Scientist: A glutamate on a loop of the target pairs with arginines from our antibody's CDR-H3, so I'll take my bearings from there. The target is the plasmid maintenance system killer protein from Azospirillum, and the binder is an Fv.

The target sequence is: MAILSFADNRLEHLYRTEECPDIGADLRARILLALDRLNVVSHLQELKLPRSLRLSKDHREPNRFRIHVKDATWISFVWQHPDCLEVRLE

The starting design is: VH: EVQLVQSGAEVKKPGESLNISCKASGYTYANQKFAWVRQLPGKGLEWMGIIYLGNSETRYSPSFQGQVTISADKSISTAYLQWRSLKASDSAVYYCARLGRGIGAAILWGRGTLVTVSS VL: QSVLTQPPSVSGAPGQRVTISCAGSSSNIGASNDVYWYQQLPGTAPKLLIYGNNKRRSGVPDRFSGSKSGTSASLAITGLQAEDEADYYCQSEPPSLMDPGVFGTGTKVTVL

Modelled complex:
Amino acid sequence: MAILSFADNRLEHLYRTEECPDIGADLRARILLALDRLNVVSHLQELKLPRSLRLSKDHREPNRFRIHVKDATWISFVWQHPDCLEVRLE
Amino acid sequence: EVQLVQSGAEVKKPGESLNISCKASGYTYANQKFAWVRQLPGKGLEWMGIIYLGNSETRYSPSFQGQVTISADKSISTAYLQWRSLKASDSAVYYCARLGRGIGAAILWGRGTLVTVSS
Amino acid sequence: QSVLTQPPSVSGAPGQRVTISCAGSSSNIGASNDVYWYQQLPGTAPKLLIYGNNKRRSGVPDRFSGSKSGTSASLAITGLQAEDEADYYCQSEPPSLMDPGVFGTGTKVTVL
């Protein structure tokens, strides 16, 4: 029940240091909230709520799912129970 | 932006008690870790201890165990550093810092609280 | 040995390269613990420059670089500038993230 890896170096930098000058403060905070949730969930179905996350599967890639953050911004990840791998911004 | 706001400078006498604070403005999350760091006049940085804000679990560096009390109030995102009986040798700048997620580095620092203990 | 030893001072002229060593042991840097670097400008709080041995924070110029080899780490500053005059501290990541880290002894960089 943790994020084991990122596929996006800029996203990992934001996660580790809370810094990303190219992203406005509101969106940064929402991305961090979403990542914090990914880091603590034990089962994929926990991400079905709140419904605003709009959990969906990326059929182009095995076990890749995505959740909505804000506007056009999504976070996708590979689910390897109970962990998240290859986390990136979409 | 997230900031760490520390309580103001203190002028105290030996034997007095003291409680200084560090409040995080903005976002709070369950595994948020704070640290207290001492800097004696003209000296380097010394890691005093860390606290997990959400459950108040605390770890002290060995030389500070039993010397101070680190505590937190998660409802107001605030960490505390407390002395029961100050000594002149406690005169220093005390920084609070927030550690990064899944790393042991201090990514955000308060401005420091100057504590002066003299007769 | 939990102490990370740094030279007390290094100096260089503007444009030169300086290197700050951080000597650890087999129990910290040699045990693959990550190394971090902090800058403390005079009269200010420290700030993190380098994390994960060699990863720069946003806004840190690429003339700052970190490296690690064996039981030691190093911070290099190329193209030295007047604003680089500060104290620099290394830190090793503790074996458990539940435990406090250890700071190095500190190095004053003087720009001549």
């Amino acid at each position: 029940m943790a994020i084991l890896s990122f596929a996006d170096n800029r996203l990992e930098h934001l996660y580790r240091t809370e810094e990303c000058p190219d992203i406005g403060a509101d969106l940064r905070a929402r991305i961090l909230l979403a990542l914090d949730r990914l880091n603590v969930v034990s089962h994929l179905q926990e991400l079905k709520l709140p419904r605003s996350l709009r959990l969906s599967k990326d059929h182009r890639e095995p076990n890749r799912f995505r959740i909505h953050v804000k506007d056009a911004t999504w976070i996708s990840f590979v689910w390897q129970h109970p962990d998240c791998l290859e986390v990136r911004l979409e | 932006e997230v900031q760490l706001v520390q309580s103001g400078a203190e002028v105290k006498k030996p034997g007095e008690s003291l409680n200084i604070s560090c409040k995080a403005s903005g976002y709070t999350y369950a595994n948020q870790k704070f640290a207290w760091v001492r800097q004696l006049p003209g000296k380097g940085l010394e890691w005093m201890g860390i606290i997990y804000l959400g459950n108040s679990e605390t770890r002290y560096s060995p030389s500070f165990q039993g010397q101070v009390t680190i505590s937190a109030d998660k409802s107001i995102s605030t960490a505390y550093l407390q002395w029961r009986s100050l000594k002149a040798s406690d005169s220093a700048v005390y920084y609070c810092a927030r550690l990064g997620r899944g790393i042991g580095a201090a990514i955000l620092w308060g401005r420091g609280t100057l504590v002066t203990v003299s007769s | 040995q939990s102490v990370l030893t740094q030279p007390p001072s290094v100096s260089g002229a503007p444009g030169q390269r300086v290197t700050i060593s951080c000597a650890g042991s087999s129990s910290n840097i040699g045990a693959s613990n990550d190394v971090y670097w902090y800058q403390q400008l005079p009269g200010t709080a420290p700030k993190l420059l380098i994390y994960g041995n060699n990863k720069r924070r946003s806004g840190v110029p690429d003339r700052f670089s970190g490296s690690k080899s064996g039981t030691s780490a190093s911070l290099a500053i190329t193209g030295l500038q007047a604003e680089d005059e500060a104290d620099y501290y290394c830190q090793s990541e503790p074996p458990s993230l539940m435990d406090p880290g250890v700071f190095g002894t500190g190095t004053k960089v003087t720009v001549l």

Colleague: Every structure and outcome we discuss is computed, and none is measured. Numbering runs sequentially along each chain, without an antibody scheme. Binder residues carry VH or VL, and the rest are the target's.

Your glutamate is Glu18, which forms salt bridges with VH Arg98 and VH Arg101. The latter also reaches Asp36, on a helix where VH Tyr27 and VH Tyr29 lie. VH Ile103 and VH Ile107 cover the stretch from Arg16 to Glu18, while VL meets His13, Thr17, Glu19 and Pro21. This design is our first reference.

Scientist: Is there any binding benefit from VH Ile103Tyr with VL Arg56Leu?

Colleague: No predicted benefit, and no harm. In CDR-H3, the tyrosine rests against Arg16 as the isoleucine does, and adds a hydrogen bond to its backbone. VL position 56, in CDR-L2, only grazes His13 either way. Meanwhile, VL Tyr51 loses its hydrogen bond to His13 and VL Ser58 lets go of Glu19, so gains and losses may cancel. The reference stays.

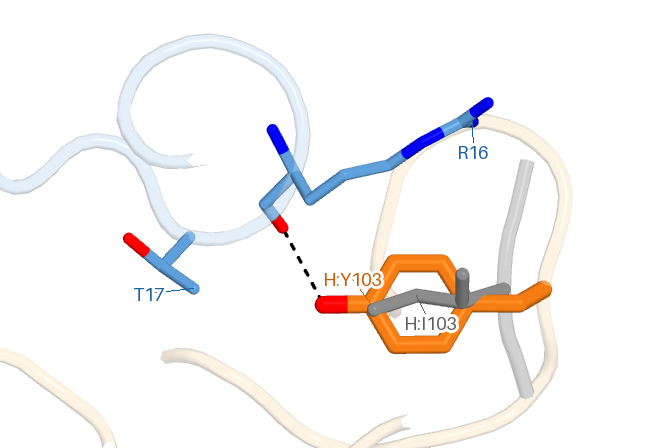
VH Ile103Tyr beside Arg16 and Thr17, with the old side chain in gray, the new one in orange and target residues in blue. Dashes in these pictures mark polar contacts in a single prediction; only those that persist from model to model count as bonds in the text.

Scientist: Tell me whether VH Arg98Lys affects how the Fv binds the target.

Colleague: It doesn't appear to in the predictions. Lysine keeps the salt bridge from this CDR-H3 position to Glu18, which suggests that either positive side chain serves. Nearby, VH Tyr29 and VH Arg101 settle against Leu32, with no evident advantage.

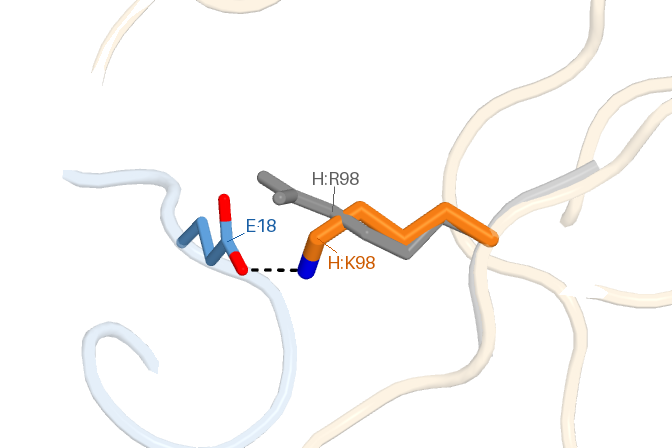
VH Arg98Lys beside the target's Glu18.

Scientist: Does the variant with VH Asn31Leu and VL Lys55Arg show enhanced affinity over the reference?

Colleague: No, predicted affinity is comparable. In CDR-H1, the asparagine hardly reaches Val40, whereas leucine lies against both Val40 and Asp36. In CDR-L2, the lysine has no lasting contact, while arginine forms a salt bridge with Glu12. It also comes close to the positive Arg16, and that repulsion may offset the gains.

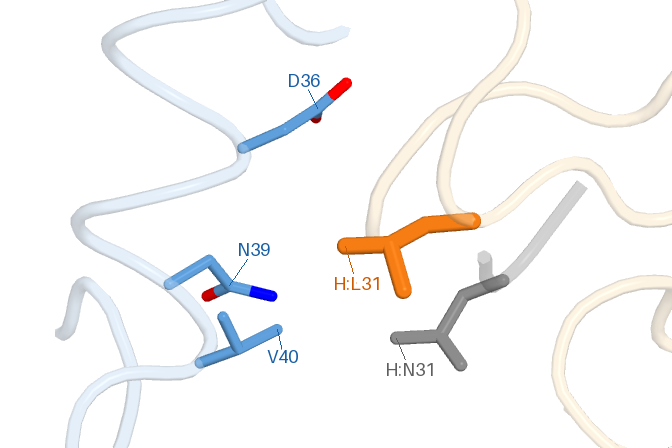
VH Asn31Leu with the target's Asp36, Asn39 and Val40.

Scientist: Explain whether the VH Arg101Phe variant gains or loses affinity compared with the reference.

Colleague: It loses predicted affinity. This CDR-H3 arginine links Glu18 and Asp36 through salt bridges, donates a backbone hydrogen bond to Arg16 and leans on Tyr15. The variant can't be placed reliably, so I can't describe the phenylalanine's contacts. My inference is that an uncharged ring is a poor replacement for a cation between acidic side chains.

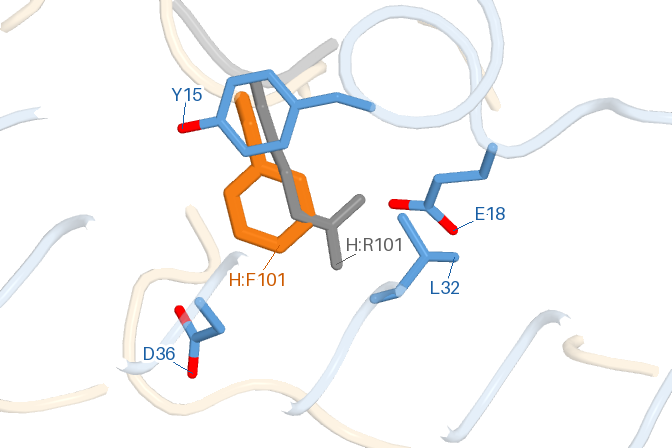
VH Arg101Phe among the target's Tyr15, Glu18, Leu32 and Asp36.

Scientist: What's the likely effect of VH Tyr29Phe with VL Lys55Asn?

Colleague: Likely no real change. Without its hydroxyl, the CDR-H1 ring trades Asp36 for Ala29, Leu32 and Leu33, nonpolar neighbours that suit phenylalanine. VH Tyr27 also picks up Asp26 and Ala29. VL position 55 has no stable partner before or after. The helix seems to accept either ring about equally.

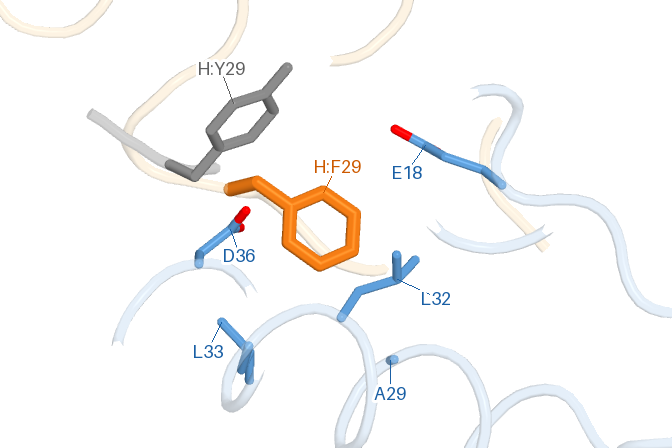
VH Tyr29Phe with the target's Glu18, Ala29, Leu32, Leu33 and Asp36.

Scientist: Any binding benefit from VH Gly100Asp together with VH Ile103Tyr?

Colleague: None. The pair is predicted to be a severe liability. In the reference, the glycine skims Arg16 and the isoleucine rests on it, but the variant has no trustworthy pose. The same tyrosine is tolerated alongside VL Arg56Leu, so suspicion falls on the aspartate, though it isn't tested alone. It may strain CDR-H3 or bring negative charge too near Glu18.

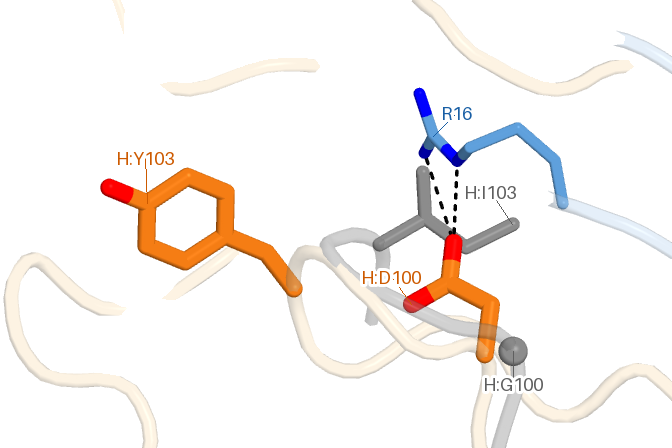
VH Gly100Asp and VH Ile103Tyr beside the target's Arg16.

Scientist: Tell me whether VL Arg56Pro affects binding.

Colleague: It isn't predicted to. Arginine and proline both just brush His13. Proline removes a charge and restricts the backbone, so this spot in CDR-L2 seems to ask little of its residue.

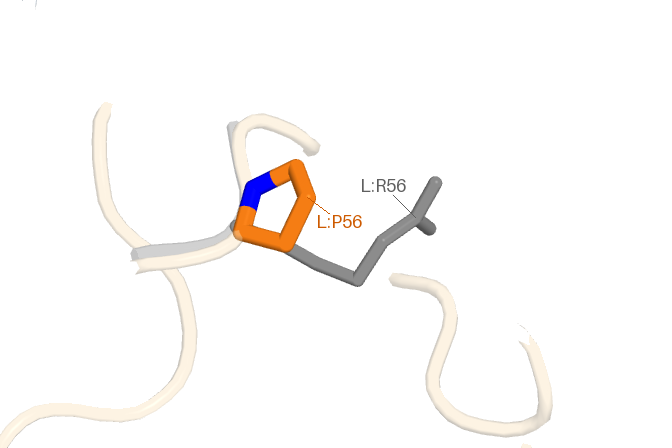
VL Arg56Pro, with no target residue close enough to be drawn.

Scientist: Does the VL Ser58Thr variant show enhanced affinity?

Colleague: No, the computed affinity is comparable. Like serine, threonine at this CDR-L2 position hydrogen-bonds to His13, makes a backbone hydrogen bond with Glu19, and sits against Glu19 and Pro21. The hydroxyl is preserved, and the extra methyl finds no new partner.

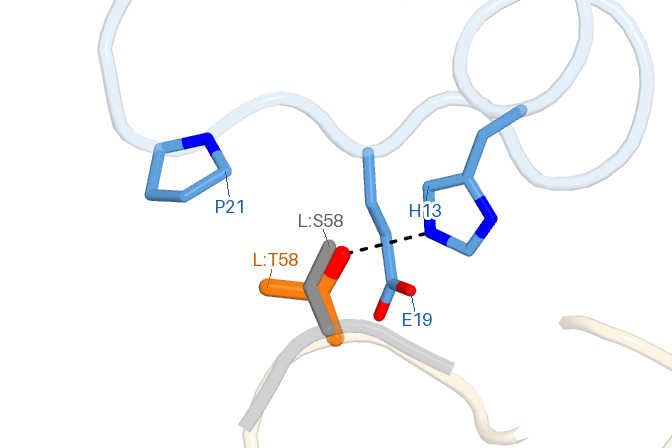
VL Ser58Thr with the target's His13, Glu19 and Pro21.

Scientist: Explain whether VH Gly102Tyr gains or loses affinity.

Colleague: It is predicted to lose a great deal. The glycine has only a glancing contact with Arg16, and with tyrosine no dependable binding arrangement emerges. Glycine takes little room and allows backbone angles that other residues resist. A bulky ring here may crowd the target or distort the CDR-H3 turn that presents VH Arg101.

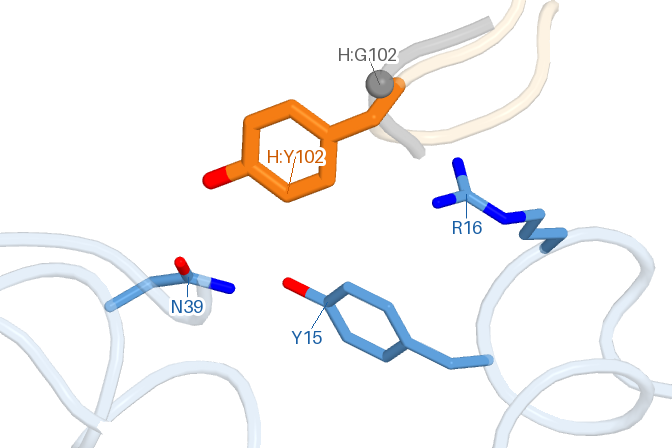
VH Gly102Tyr with the target's Tyr15, Arg16 and Asn39.

Scientist: What's the likely effect of VH Tyr29Phe combined with VL Arg57Ala?

Colleague: Likely no real change in modelled binding. The ring again moves from Asp36 to Ala29, Leu32 and Leu33. In CDR-L2, alanine gives up the arginine's salt bridge with Glu19 and its hydrogen bond to the Thr17 backbone, leaving only faint contact with His13 and Glu19. Either those polar links are worth little, or added packing from VH compensates.

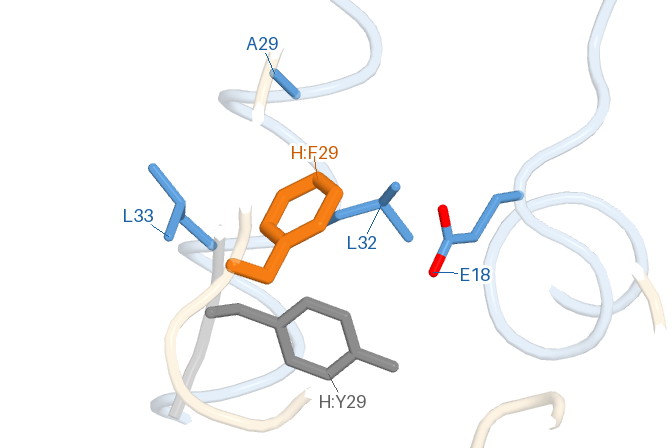
VH Tyr29Phe near the target's Glu18, Ala29, Leu32 and Leu33, with the old binder laid onto the new pose.

Scientist: Any binding benefit from VH Tyr27Ser?

Colleague: Neither benefit nor harm is predicted. This CDR-H1 tyrosine lies on Leu33 and hydrogen-bonds to Asp36, while the short serine holds on to nothing. VH Arg101 gains packing against Leu32 and Asp36, which may make up the difference. The ring appears dispensable.

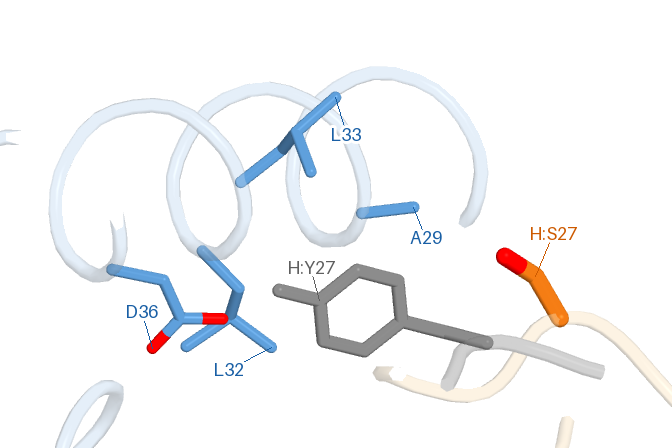
VH Tyr27Ser with the target's Ala29, Leu32, Leu33 and Asp36.

Scientist: Tell me whether VL Tyr51Leu changes how the Fv binds.

Colleague: Its predicted strength doesn't appear to change. At this framework position, leucine keeps the contact with Thr17 but loses the tyrosine's packing and hydrogen bond with His13. The backbone hydrogen bond from VL Ser58 to Glu19 goes too. That suggests the VL edge of the interface is forgiving.

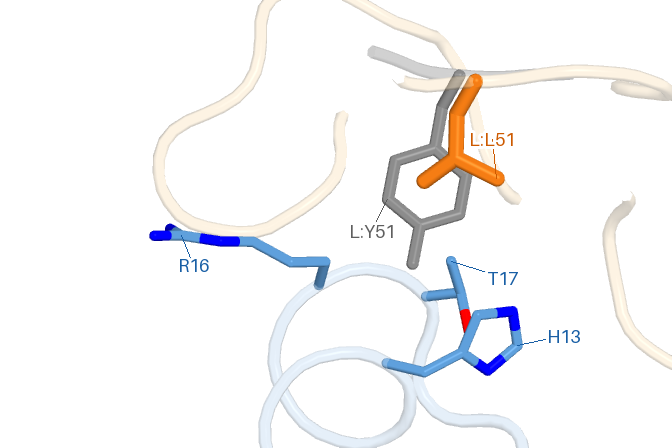
VL Tyr51Leu with the target's His13, Arg16 and Thr17.

Scientist: Does VH Ile103Arg enhance affinity over the reference?

Colleague: No, it's expected to be comparable, so the starting design remains the reference. Isoleucine rests on Arg16, whereas arginine makes no lasting contact, perhaps because like charges repel. VH Arg101 loses its backbone hydrogen bond to Arg16 but gains Leu32, and VL Lys55 pairs with Glu12 while nearing Arg16. The shifts may balance out.

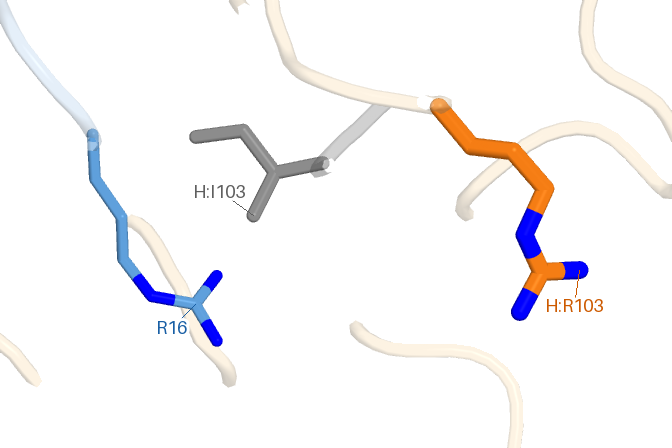
VH Ile103Arg beside the target's Arg16.

Scientist: Explain whether the variant with VH Lys33Arg and VH Tyr52Asn gains or loses affinity.

Colleague: It gains predicted affinity and becomes the reference, with both substitutions carried forward. The positions lie in CDR-H1 and CDR-H2 respectively, and neither engages the target steadily before or after, so the contacts don't explain the gain. An effect on loop shape is possible, and neither substitution can take the credit alone.

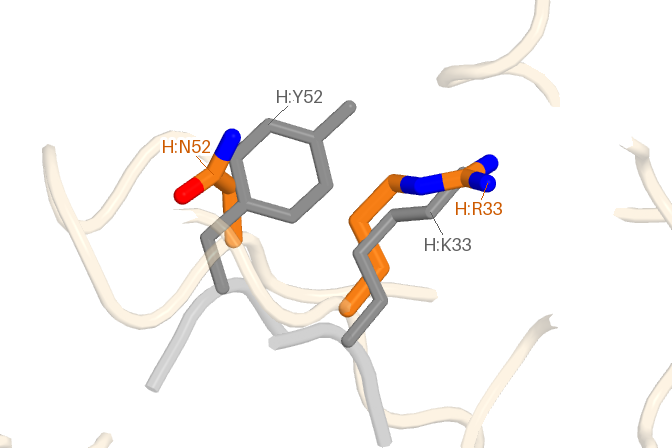
VH Lys33Arg and VH Tyr52Asn, with no target residue near enough to be drawn.

Scientist: What's the likely effect of adding VH Tyr27Arg?

Colleague: Likely a gain in binding, by the predictions, and this variant becomes the reference. The tyrosine it replaces lies against Leu32 and Leu33 and hydrogen-bonds to Asp36. Arginine keeps the Leu33 contact, hydrogen-bonds to the Leu32 backbone and forms a salt bridge with Asp36. VH Arg101 stops pressing against Glu18 but keeps their salt bridge. Since serine here makes no difference in the starting design, I infer that the gain comes from arginine's reach and charge more than from removing the ring.

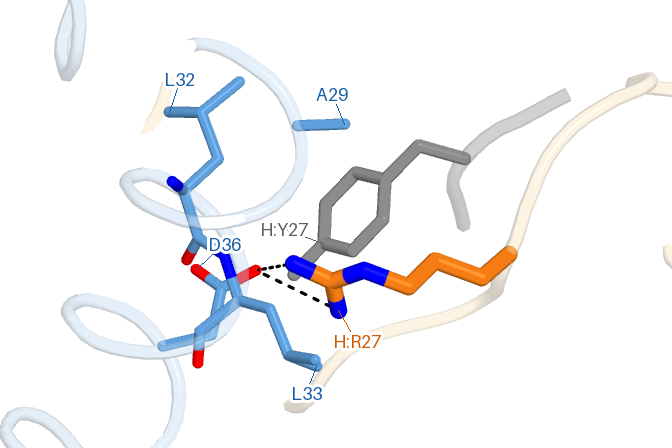
VH Tyr27Arg with the target's Ala29, Leu32, Leu33 and Asp36.

Scientist: Any binding benefit from VH Gly104Ser with VH Ala106Leu?

Colleague: None. It's a predicted liability, and neither is kept. These CDR-H3 positions have no persistent target contact in either form. Elsewhere, VH Arg27 loses its hydrogen bond to the Leu32 backbone, while VH Arg101 regains its packing against Glu18. Larger side chains may reshape the loop and shift the fit, but I can't separate their effects.

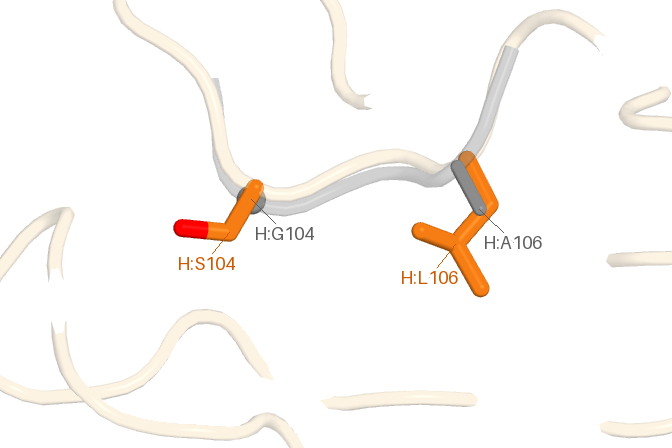
VH Gly104Ser and VH Ala106Leu, with no target residue close enough to be shown.

Scientist: Which design comes out best overall?

Colleague: The one carrying VH Tyr27Arg, VH Lys33Arg and VH Tyr52Asn. It is predicted to bind far better than the start, with moderate confidence in its modelled interface.

Its sequence is: VH: EVQLVQSGAEVKKPGESLNISCKASGRTYANQRFAWVRQLPGKGLEWMGIINLGNSETRYSPSFQGQVTISADKSISTAYLQWRSLKASDSAVYYCARLGRGIGAAILWGRGTLVTVSS VL: QSVLTQPPSVSGAPGQRVTISCAGSSSNIGASNDVYWYQQLPGTAPKLLIYGNNKRRSGVPDRFSGSKSGTSASLAITGLQAEDEADYYCQSEPPSLMDPGVFGTGTKVTVL

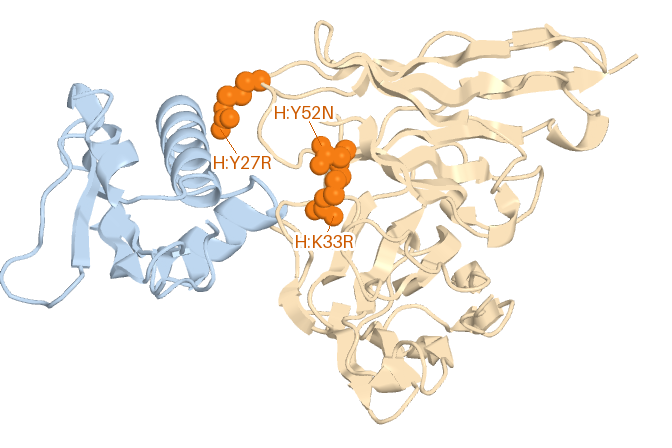
The whole final complex, with the target in pale blue, the binder in pale orange and side chains that differ from the start as orange spheres.

Scientist: So what does this target want from a binder?

Colleague: The predictions favor long, positive side chains facing Glu18 and Asp36. That means arginine at VH 101 to span them, arginine or lysine at VH 98 for Glu18, and arginine at VH 27 to lie along Leu33 and reach Asp36. They also favor VH Arg33 and VH Asn52 as a pair, for reasons the contacts don't reveal.

Around that core, VH 29 accepts tyrosine or phenylalanine, and VH 103 accepts isoleucine, tyrosine or arginine. VH Ile107 covers Thr17 and Glu18 but is untested. The VL contacts with His13 and Glu19 tolerate the substitutions tried, and extra contacts at the rim bring no clear gain.

The predictions argue against swapping VH Arg101 for an uncharged ring, and against enlarging the small CDR-H3 residues around it. They favor keeping glycine at VH 102 and, on the less direct evidence of paired substitutions, glycine at VH 100 and VH 104 and alanine at VH 106.